Biochemist: A phenylalanine on a surface loop, with threonines and a tryptophan nearby, marks this site on the ricin B lectin domain-containing protein from Cutaneotrichosporon.

The target sequence is: MLLWTLLTLAAGVAATRVHPGHRRDKCLDVVGTSEASEVHISMLVTFNDCADTSTQKWEVWRGTTFIRLSGTEWCVDVGTHRRGPTPGWNPSNGEGAKLYPCGQIIREAGKTFEFRRNKFSVREKALGDFCLDLRDGNLGPDNRLQMWQCFKHNPNQVFSIS

The starting design, an 85-residue minibinder, is: VDEDDEDEDEDEDDEEDEERDIENFEEQVSHLAEKGYLEDALSLLRAYIKNHGNSEAIEIFKAVLRAYAKKNGDGDVEEALKSLR

A model of the two together, with the target as the first chain:
């Protein structure tokens, strides 16, 4: 009883914005809508000018974390998942980030990140770590996020939260 | 002091980050469980163990999450937690 009650005291989570590098004027967002309730599977993510919209409010922690659209079941997901004879998650450089249900076990490896030193990484045993990456460092229209092998000094793999 | 070399390799913020990581993980898992997102919490638990290994704190989280799964009648999550190492 007391142990269960103590663990349930951690209610409520402040929504978090995610920024490319340290650009506090750009915010992680969903392509094609400004309403979190309109999100559907495989929608893409992007950086837009920060605005007070539900699609710019995320739930992210340092350490092991989802990048979850606040109040929804949608998570940023990277890589591909093969079915059939060689099943499994496959990271690859340039694979676009998109939204999938957070609880979808089949894609678990591509949506459970380590947020450390301002980088979101996923580990692949044979190939090493892959990072969330701003494609070409582009913050203009139609910019996209992707996965790419982690590089220590790559500014396209640096993100902040506020 | 003035010859600071930004050599990220030697800075042991990793140890400080590990301590904050378990506290942040606790907050996140508790949030998910309270909202009834038990499969999500299970996914995070698996990812944490994969990357950081098991611990007494993680065993407590497994036990709490199993209690939530049992209360909510989620037998699949309950069974997955029994086998999680």
């Amino acid at each position: 009883m007391l142990l269960w009650t103590l663990l349930t005291l951690a209610a409520g989570v402040a929504a978090t914005r995610v920024h490319p590098g340290h650009r506090r004027d750009k915010c992680l967002d969903v392509v094609g809508t400004s309403e979190a309730s309109e999100v559907h599977i495989s929608m893409l993510v992007t950086f837009n000018d920060c605005a007070d919209t539900s699609t710019q409010k995320w739930e992210v922690w340092r350490g092991t974390t989802f990048i979850r659209l606040s109040g929804t079941e949608w998570c940023v997901d990277v890589g591909t998942h093969r079915r059939g004879p060689t099943p499994g998650w496959n990271p690859s450089n340039g694979e676009g980030a998109k939204l999938y249900p957070c609880g979808q076990i089949i894609r678990e490896a591509g949506k459970t990140f380590e947020f450390r030193r301002n980088k979101f990484s996923v580990r692949e045993k044979a190939l090493g770590d892959f990072c969330l990456d701003l494609r070409d460092g582009n913050l203009g229209p139609d910019n996209r996020l992707q996965m790419w092998q982690c590089f220590k000094h790559n500014p396209n793999q640096v993100f902040s939260i506020s | 002091v003035d010859e600071d070399d930004e050599d990220e390799d030697e800075d042991e913020d990793d140890e400080e980050d590990e301590e904050r990581d378990i506290e942040n993980f606790e907050e996140q898992v508790s949030h998910l469980a309270e909202k009834g997102y038990l499969e999500d919490a299970l996914s995070l638990l698996r990812a944490y163990i994969k990357n950081h290994g098991n611990s007494e704190a993680i065993e407590i989280f497994k036990a709490v999450l199993r209690a939530y799964a049992k209360k909510n009648g989620d037998g699949d999550v309950e069974e997955a937690l029994k086998s999680l190492r």

How do the two meet?

Structural biologist: Every structure and outcome here is a computed prediction, with no laboratory measurement behind it. The binder's first helix runs past target Trp61, and its Gln28 hydrogen-bonds to the backbone of target Thr64 and Phe66. Its second helix covers that phenylalanine and extends toward target Glu108 and Glu114. Each trial is compared with the parent sequence, meaning the best design so far.

Biochemist: Where does V64Y, in the third helix, stand relative to the parent sequence?

Structural biologist: Behind it in the prediction, so it is dropped. Binder Val64 only grazes target Trp4, while the tyrosine rests against target Leu3 and the binder repositions. The larger ring may be hard to fit in the original arrangement.

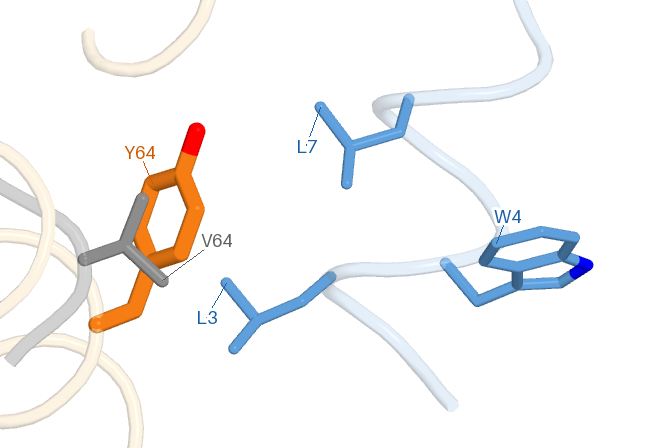
V64Y, with the old side chain in gray, the new one in orange, and target Leu3, Trp4 and Leu7 in blue. The close-ups each come from a single predicted structure, whose polar contacts are dashed; the description keeps to bonds found in a majority of the models.

Biochemist: How does E27A+R46Y change affinity for the target?

Structural biologist: It is predicted to lower it, and the parent sequence stays. In the first helix, alanine still touches target Trp61 but cannot make Glu27's hydrogen bond to it. In the second, Arg46's salt bridge with target Glu108 gives way to a tyrosine lying against target Arg107. The binder moves, and its Asn24 loses a hydrogen bond to the backbone of target Arg62. Either substitution could be responsible.

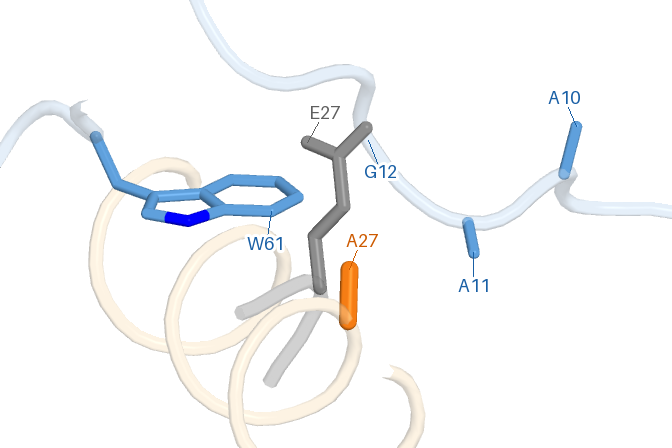
E27A beside target Ala10, Ala11, Gly12 and Trp61.

Biochemist: Would L44F+H52G, both in the second helix, make a stronger or a weaker candidate?

Structural biologist: Far weaker, as modelled, so it is discarded. Binder Leu44 sits against target Thr65 and Phe66, and binder His52 hydrogen-bonds to target Glu114. The variant cannot be placed reliably, so its contacts are unknown. Phenylalanine might crowd the target loop, while glycine removes a side chain and tends to loosen helices.

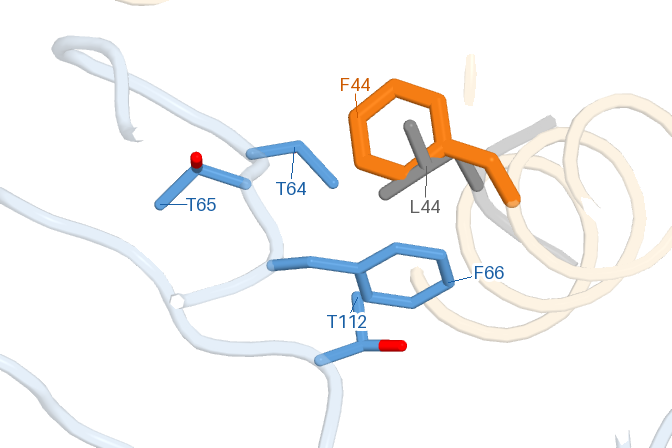
L44F with target Thr64, Thr65, Phe66 and Thr112.

Biochemist: Where does L44V+N51F stand?

Structural biologist: It is predicted to fall behind, and is not kept. Valine retains Leu44's contacts with target Thr65 and Phe66 and adds Thr64. Binder Asn51 hydrogen-bonds to target Glu114, whereas phenylalanine simply lies against target Phe113, Glu114 and Arg123. The binder shifts, and its Glu27 parts from target Trp61. Lost polar contacts may outweigh the added packing, though the two substitutions cannot be separated.

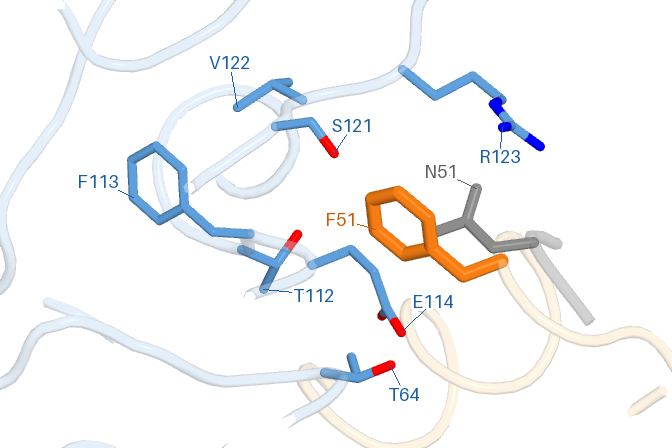
N51F among target residues including Phe113, Glu114 and Arg123.

Biochemist: What does D9Q+Q28M do to affinity?

Structural biologist: It is expected to lower it sharply, so neither substitution goes forward. Binder Asp9, in the acidic N-terminal stretch, has no lasting target contact. Binder Gln28 fits against target Trp61 and Thr65 while bonding to the loop's backbone. No dependable arrangement emerges for the variant. I suspect the loss of the Gln28 amide, but this pair alone cannot show that.

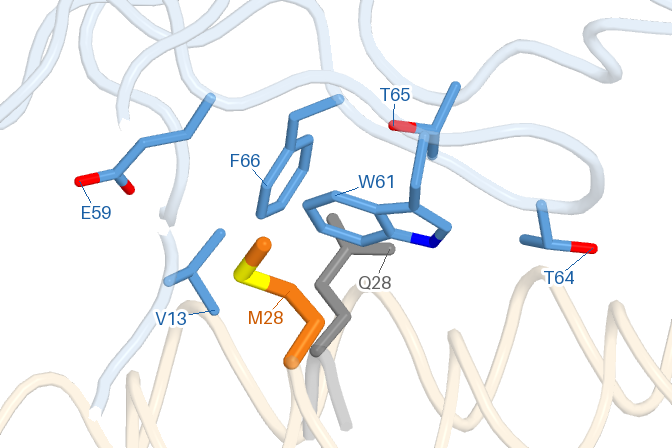
Q28M with target Trp61, Thr64, Thr65 and Phe66.

Biochemist: Is S43V a stronger or a weaker candidate?

Structural biologist: Stronger, by the prediction, and it becomes the parent sequence. Ser43, in the binder's second helix, touches and hydrogen-bonds to target Glu108. Valine gives up that bond but nestles among target Phe66, Gly103, Ile105 and Glu108. The binder resettles, and its Arg46 stops packing against target Glu108. The likely gain is that a nonpolar side chain now covers the target's phenylalanine and isoleucine, shielding them from water.

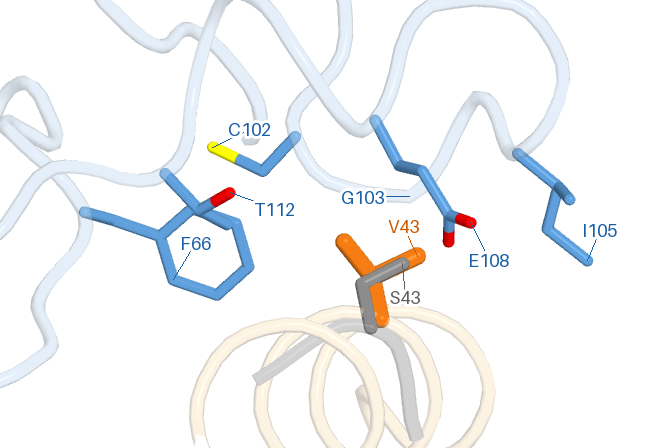
S43V with target Phe66, Gly103, Ile105 and Glu108.

Biochemist: Where does D5S+V77A stand against this new parent sequence?

Structural biologist: About level in the prediction, so it is not adopted. Binder position 5 is in the N-terminal stretch and position 77 in the fourth helix, and neither engages the target consistently before or after. Binder His31 loses its contact with target Val13 at no evident cost.

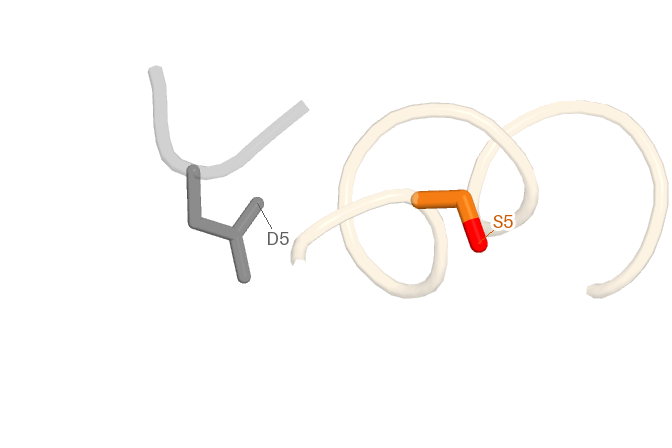
D5S, with the old binder laid onto the new pose and no target residue near enough to draw.

Biochemist: How does Q28L change affinity?

Structural biologist: Predicted affinity falls a long way, so glutamine stays. Leucine still touches target Trp61 but cannot make Gln28's hydrogen bond to the backbone of target Thr64. As the binder moves, its Glu27 and His31 lose hydrogen bonds to target Trp61 and Glu59 respectively, and some new packing elsewhere does not compensate. Together with the methionine variant, this suggests that the position needs an amide's hydrogen bonding, which nonpolar bulk of similar size cannot supply.

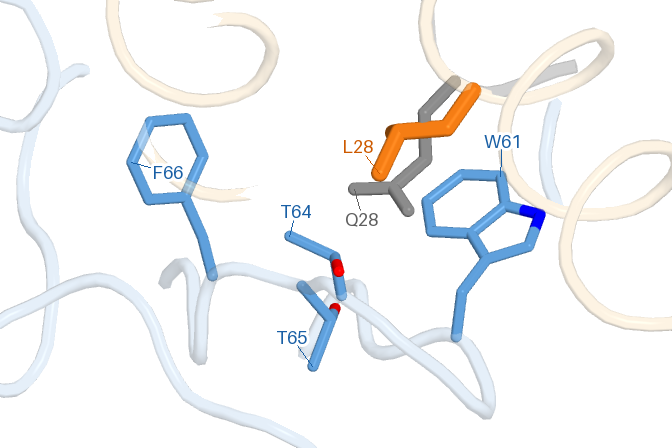
Q28L with target Trp61, Thr64, Thr65 and Phe66.

Biochemist: Would E12K be stronger or weaker?

Structural biologist: Neither; it is modelled as equivalent, and the parent sequence stands. Binder position 12 has no settled target partner as glutamate or lysine, which may be why reversing its charge matters so little.

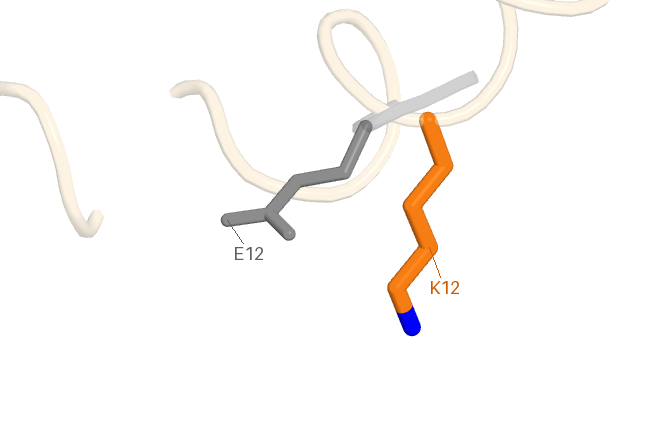
E12K, with no target residue close enough to be shown.

Biochemist: Where does L44E stand?

Structural biologist: Far behind, as computed, so leucine is retained. In the parent sequence, Leu44 covers target Thr64, Thr65 and Phe66; with glutamate, the binder finds no convincing placement. Burying a carboxylate against an aromatic ring would mean shedding water with little in return, a plausible reason for the drop.

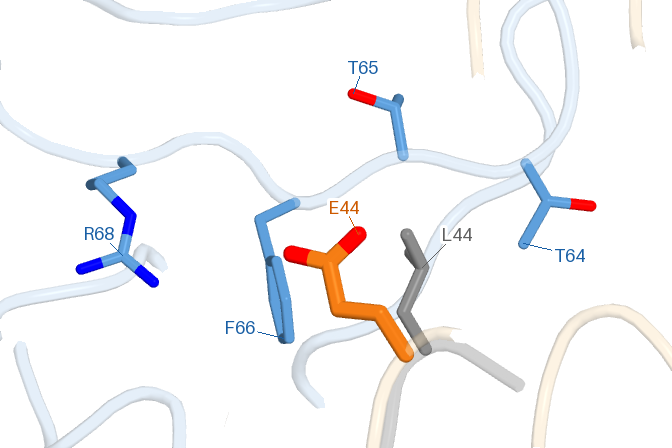
L44E, laid onto the earlier design's pose, with target Thr64, Thr65, Phe66 and Arg68.

Biochemist: How does V43F affect affinity?

Structural biologist: The prediction leaves it about unchanged, and valine stays. The ring keeps valine's contacts with target Phe66, Gly103 and Glu108, and exchanges Ile105 for Lys111 and Thr112. Binder Gln28 gains a hydrogen bond to target Thr65, while binder Asp40 and Leu44 lose some packing. The position seems to accept either nonpolar side chain, with no reward for extra size.

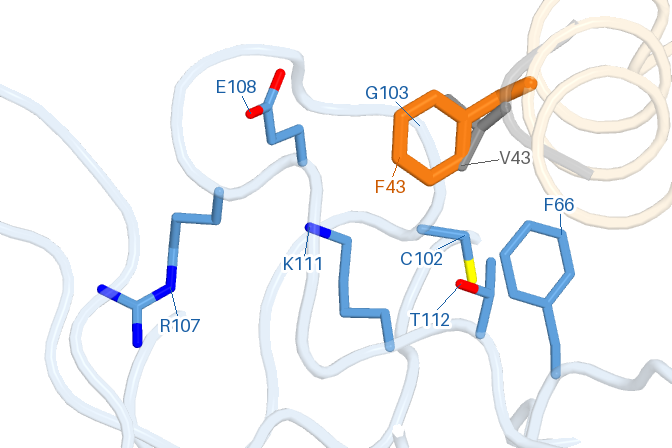
V43F with target Phe66, Gly103, Glu108, Lys111 and Thr112.

Biochemist: Does V1I make a stronger or a weaker candidate?

Structural biologist: An equivalent one, by the prediction, so it is left out. The binder's first residue has no persistent target contact in either form. Binder Val29, Ser30 and Val64 pick up contacts with target Trp4, but nothing clearly links these to the substitution.

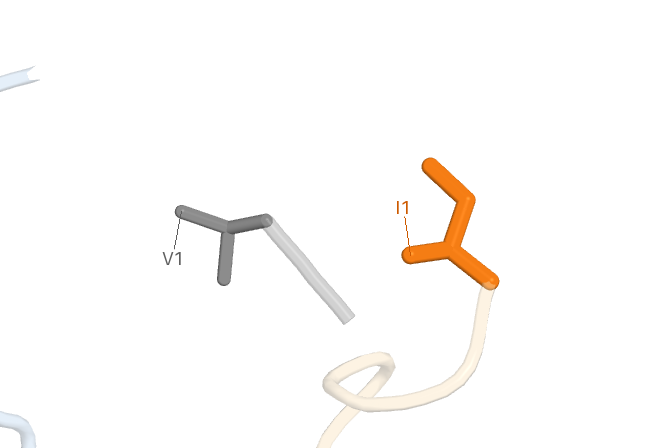
V1I, with the old binder laid onto the new pose and no target residue within drawing range.

Biochemist: Where does D40S+N51R stand relative to the parent sequence?

Structural biologist: Ahead of it in the prediction, so both substitutions join S43V in the parent sequence. Early in the binder's second helix, Ser40 keeps Asp40's packing against target Phe66 and Cys102 and its hydrogen bond to the Gly103 backbone. It trades a salt bridge with target Arg68 for a hydrogen bond to target Glu73, a carboxylate that aspartate would tend to repel. Further along, Arg51 gives up Asn51's hydrogen bonds to target Thr64 and Glu114 and lies along Glu114 and Arg123, despite sharing the latter's charge.

The binder also shifts, bringing its His31 and Leu32 to target Arg68 and its Tyr37 to target Glu73. That closer fit may explain the gain, but neither substitution can be credited alone.

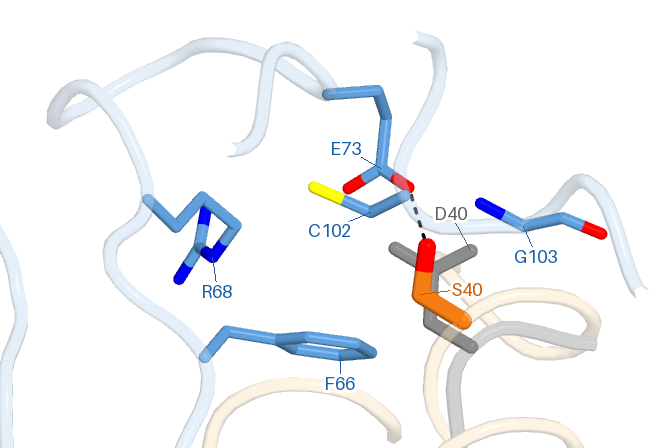
D40S with target Phe66, Arg68, Glu73, Cys102 and Gly103.

Biochemist: How does E12K+Y37W change affinity?

Structural biologist: It is expected to leave it much the same, so the pair is not carried forward. Binder position 12 again has no regular partner. In the loop after the binder's first helix, Tyr37 touches target Glu73; tryptophan spreads across target Gly71, Thr72 and Glu73 and hydrogen-bonds to the last. Binder His31, however, loses its hydrogen bonds to target Glu59 and Arg68, so gains and losses may cancel.

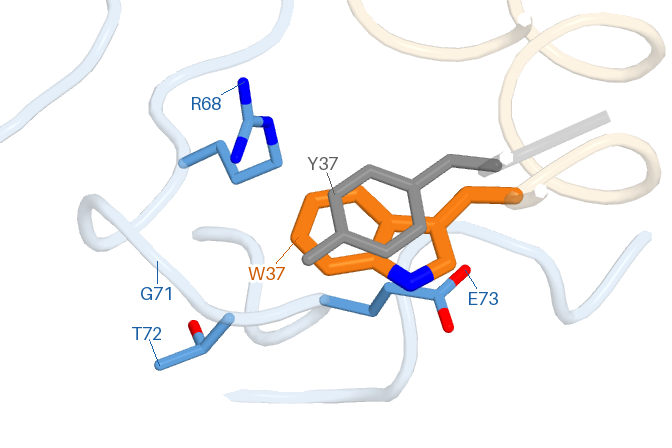
Y37W with target Arg68, Gly71, Thr72 and Glu73.

Biochemist: Would D4R be stronger or weaker?

Structural biologist: Neither, as modelled, and the parent sequence is unchanged. Neither aspartate nor arginine at binder position 4 holds on to the target. Binder Arg46 gains a contact with target Ile105, without apparent benefit.

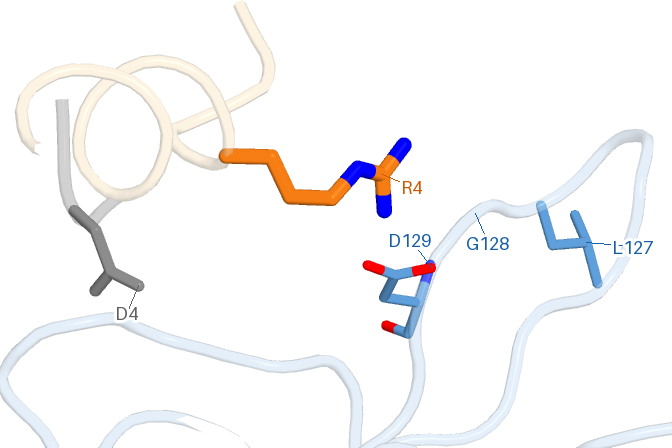
D4R, with the old binder laid onto the new pose, alongside target Leu127, Gly128 and Asp129.

Biochemist: Where does E8P stand?

Structural biologist: Level with the parent sequence in the prediction, so it is not kept. Binder position 8 lacks a stable target contact either way, and binder Arg46 again meets target Ile105. Proline restricts the backbone, but this loop appears to tolerate it.

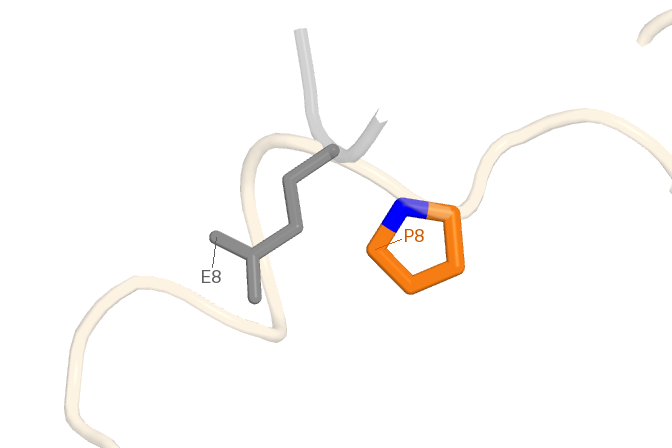
E8P, with the old binder laid onto the new pose and no target residue close enough to appear.

Biochemist: Which design is best overall?

Structural biologist: The one carrying D40S+S43V+N51R. It is predicted to bind better than the starting design, and its interface is modelled with confidence.

Its sequence is: VDEDDEDEDEDEDDEEDEERDIENFEEQVSHLAEKGYLESALVLLRAYIKRHGNSEAIEIFKAVLRAYAKKNGDGDVEEALKSLR

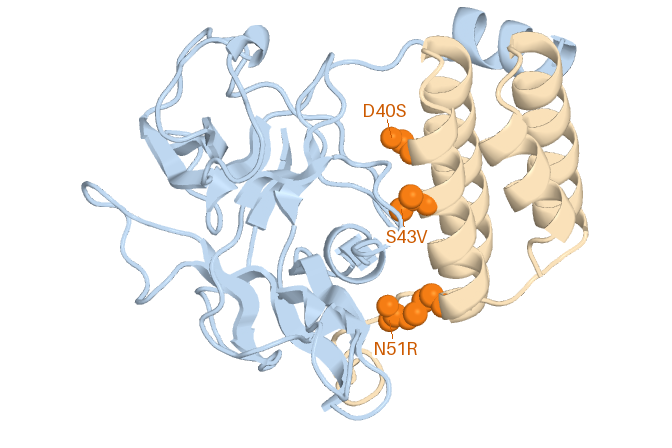
The whole final complex, with the target in pale blue, the binder in pale orange and the side chains of D40S+S43V+N51R as orange spheres.

Biochemist: What does this target want from a binder, then?

Structural biologist: The predictions favor nonpolar cover around target Phe66, combined with hydrogen bonds to the backbone of its loop. On the binder, that means glutamine at 28, leucine at 44, and a hydrophobic side chain at 43, where valine suffices and phenylalanine does about as well. They also favor Ser40 and Arg51, though only the pair is assessed. Around this center, the best design keeps hydrogen bonds from binder Glu27 to target Trp61, binder His31 to target Glu59 and Arg68, and binder His52 to target Thr64 and Glu114, although their separate worth is unknown.

The predictions argue most clearly against leucine at binder position 28 and glutamate at 44, and also against tyrosine at 64. Methionine at 28 and valine or phenylalanine at 44 are suspect, but appear only alongside other substitutions. Changes in the binder's N-terminal stretch show no benefit, so the predictions favor refining the helical faces around the target's phenylalanine while preserving the glutamine that bonds to its loop.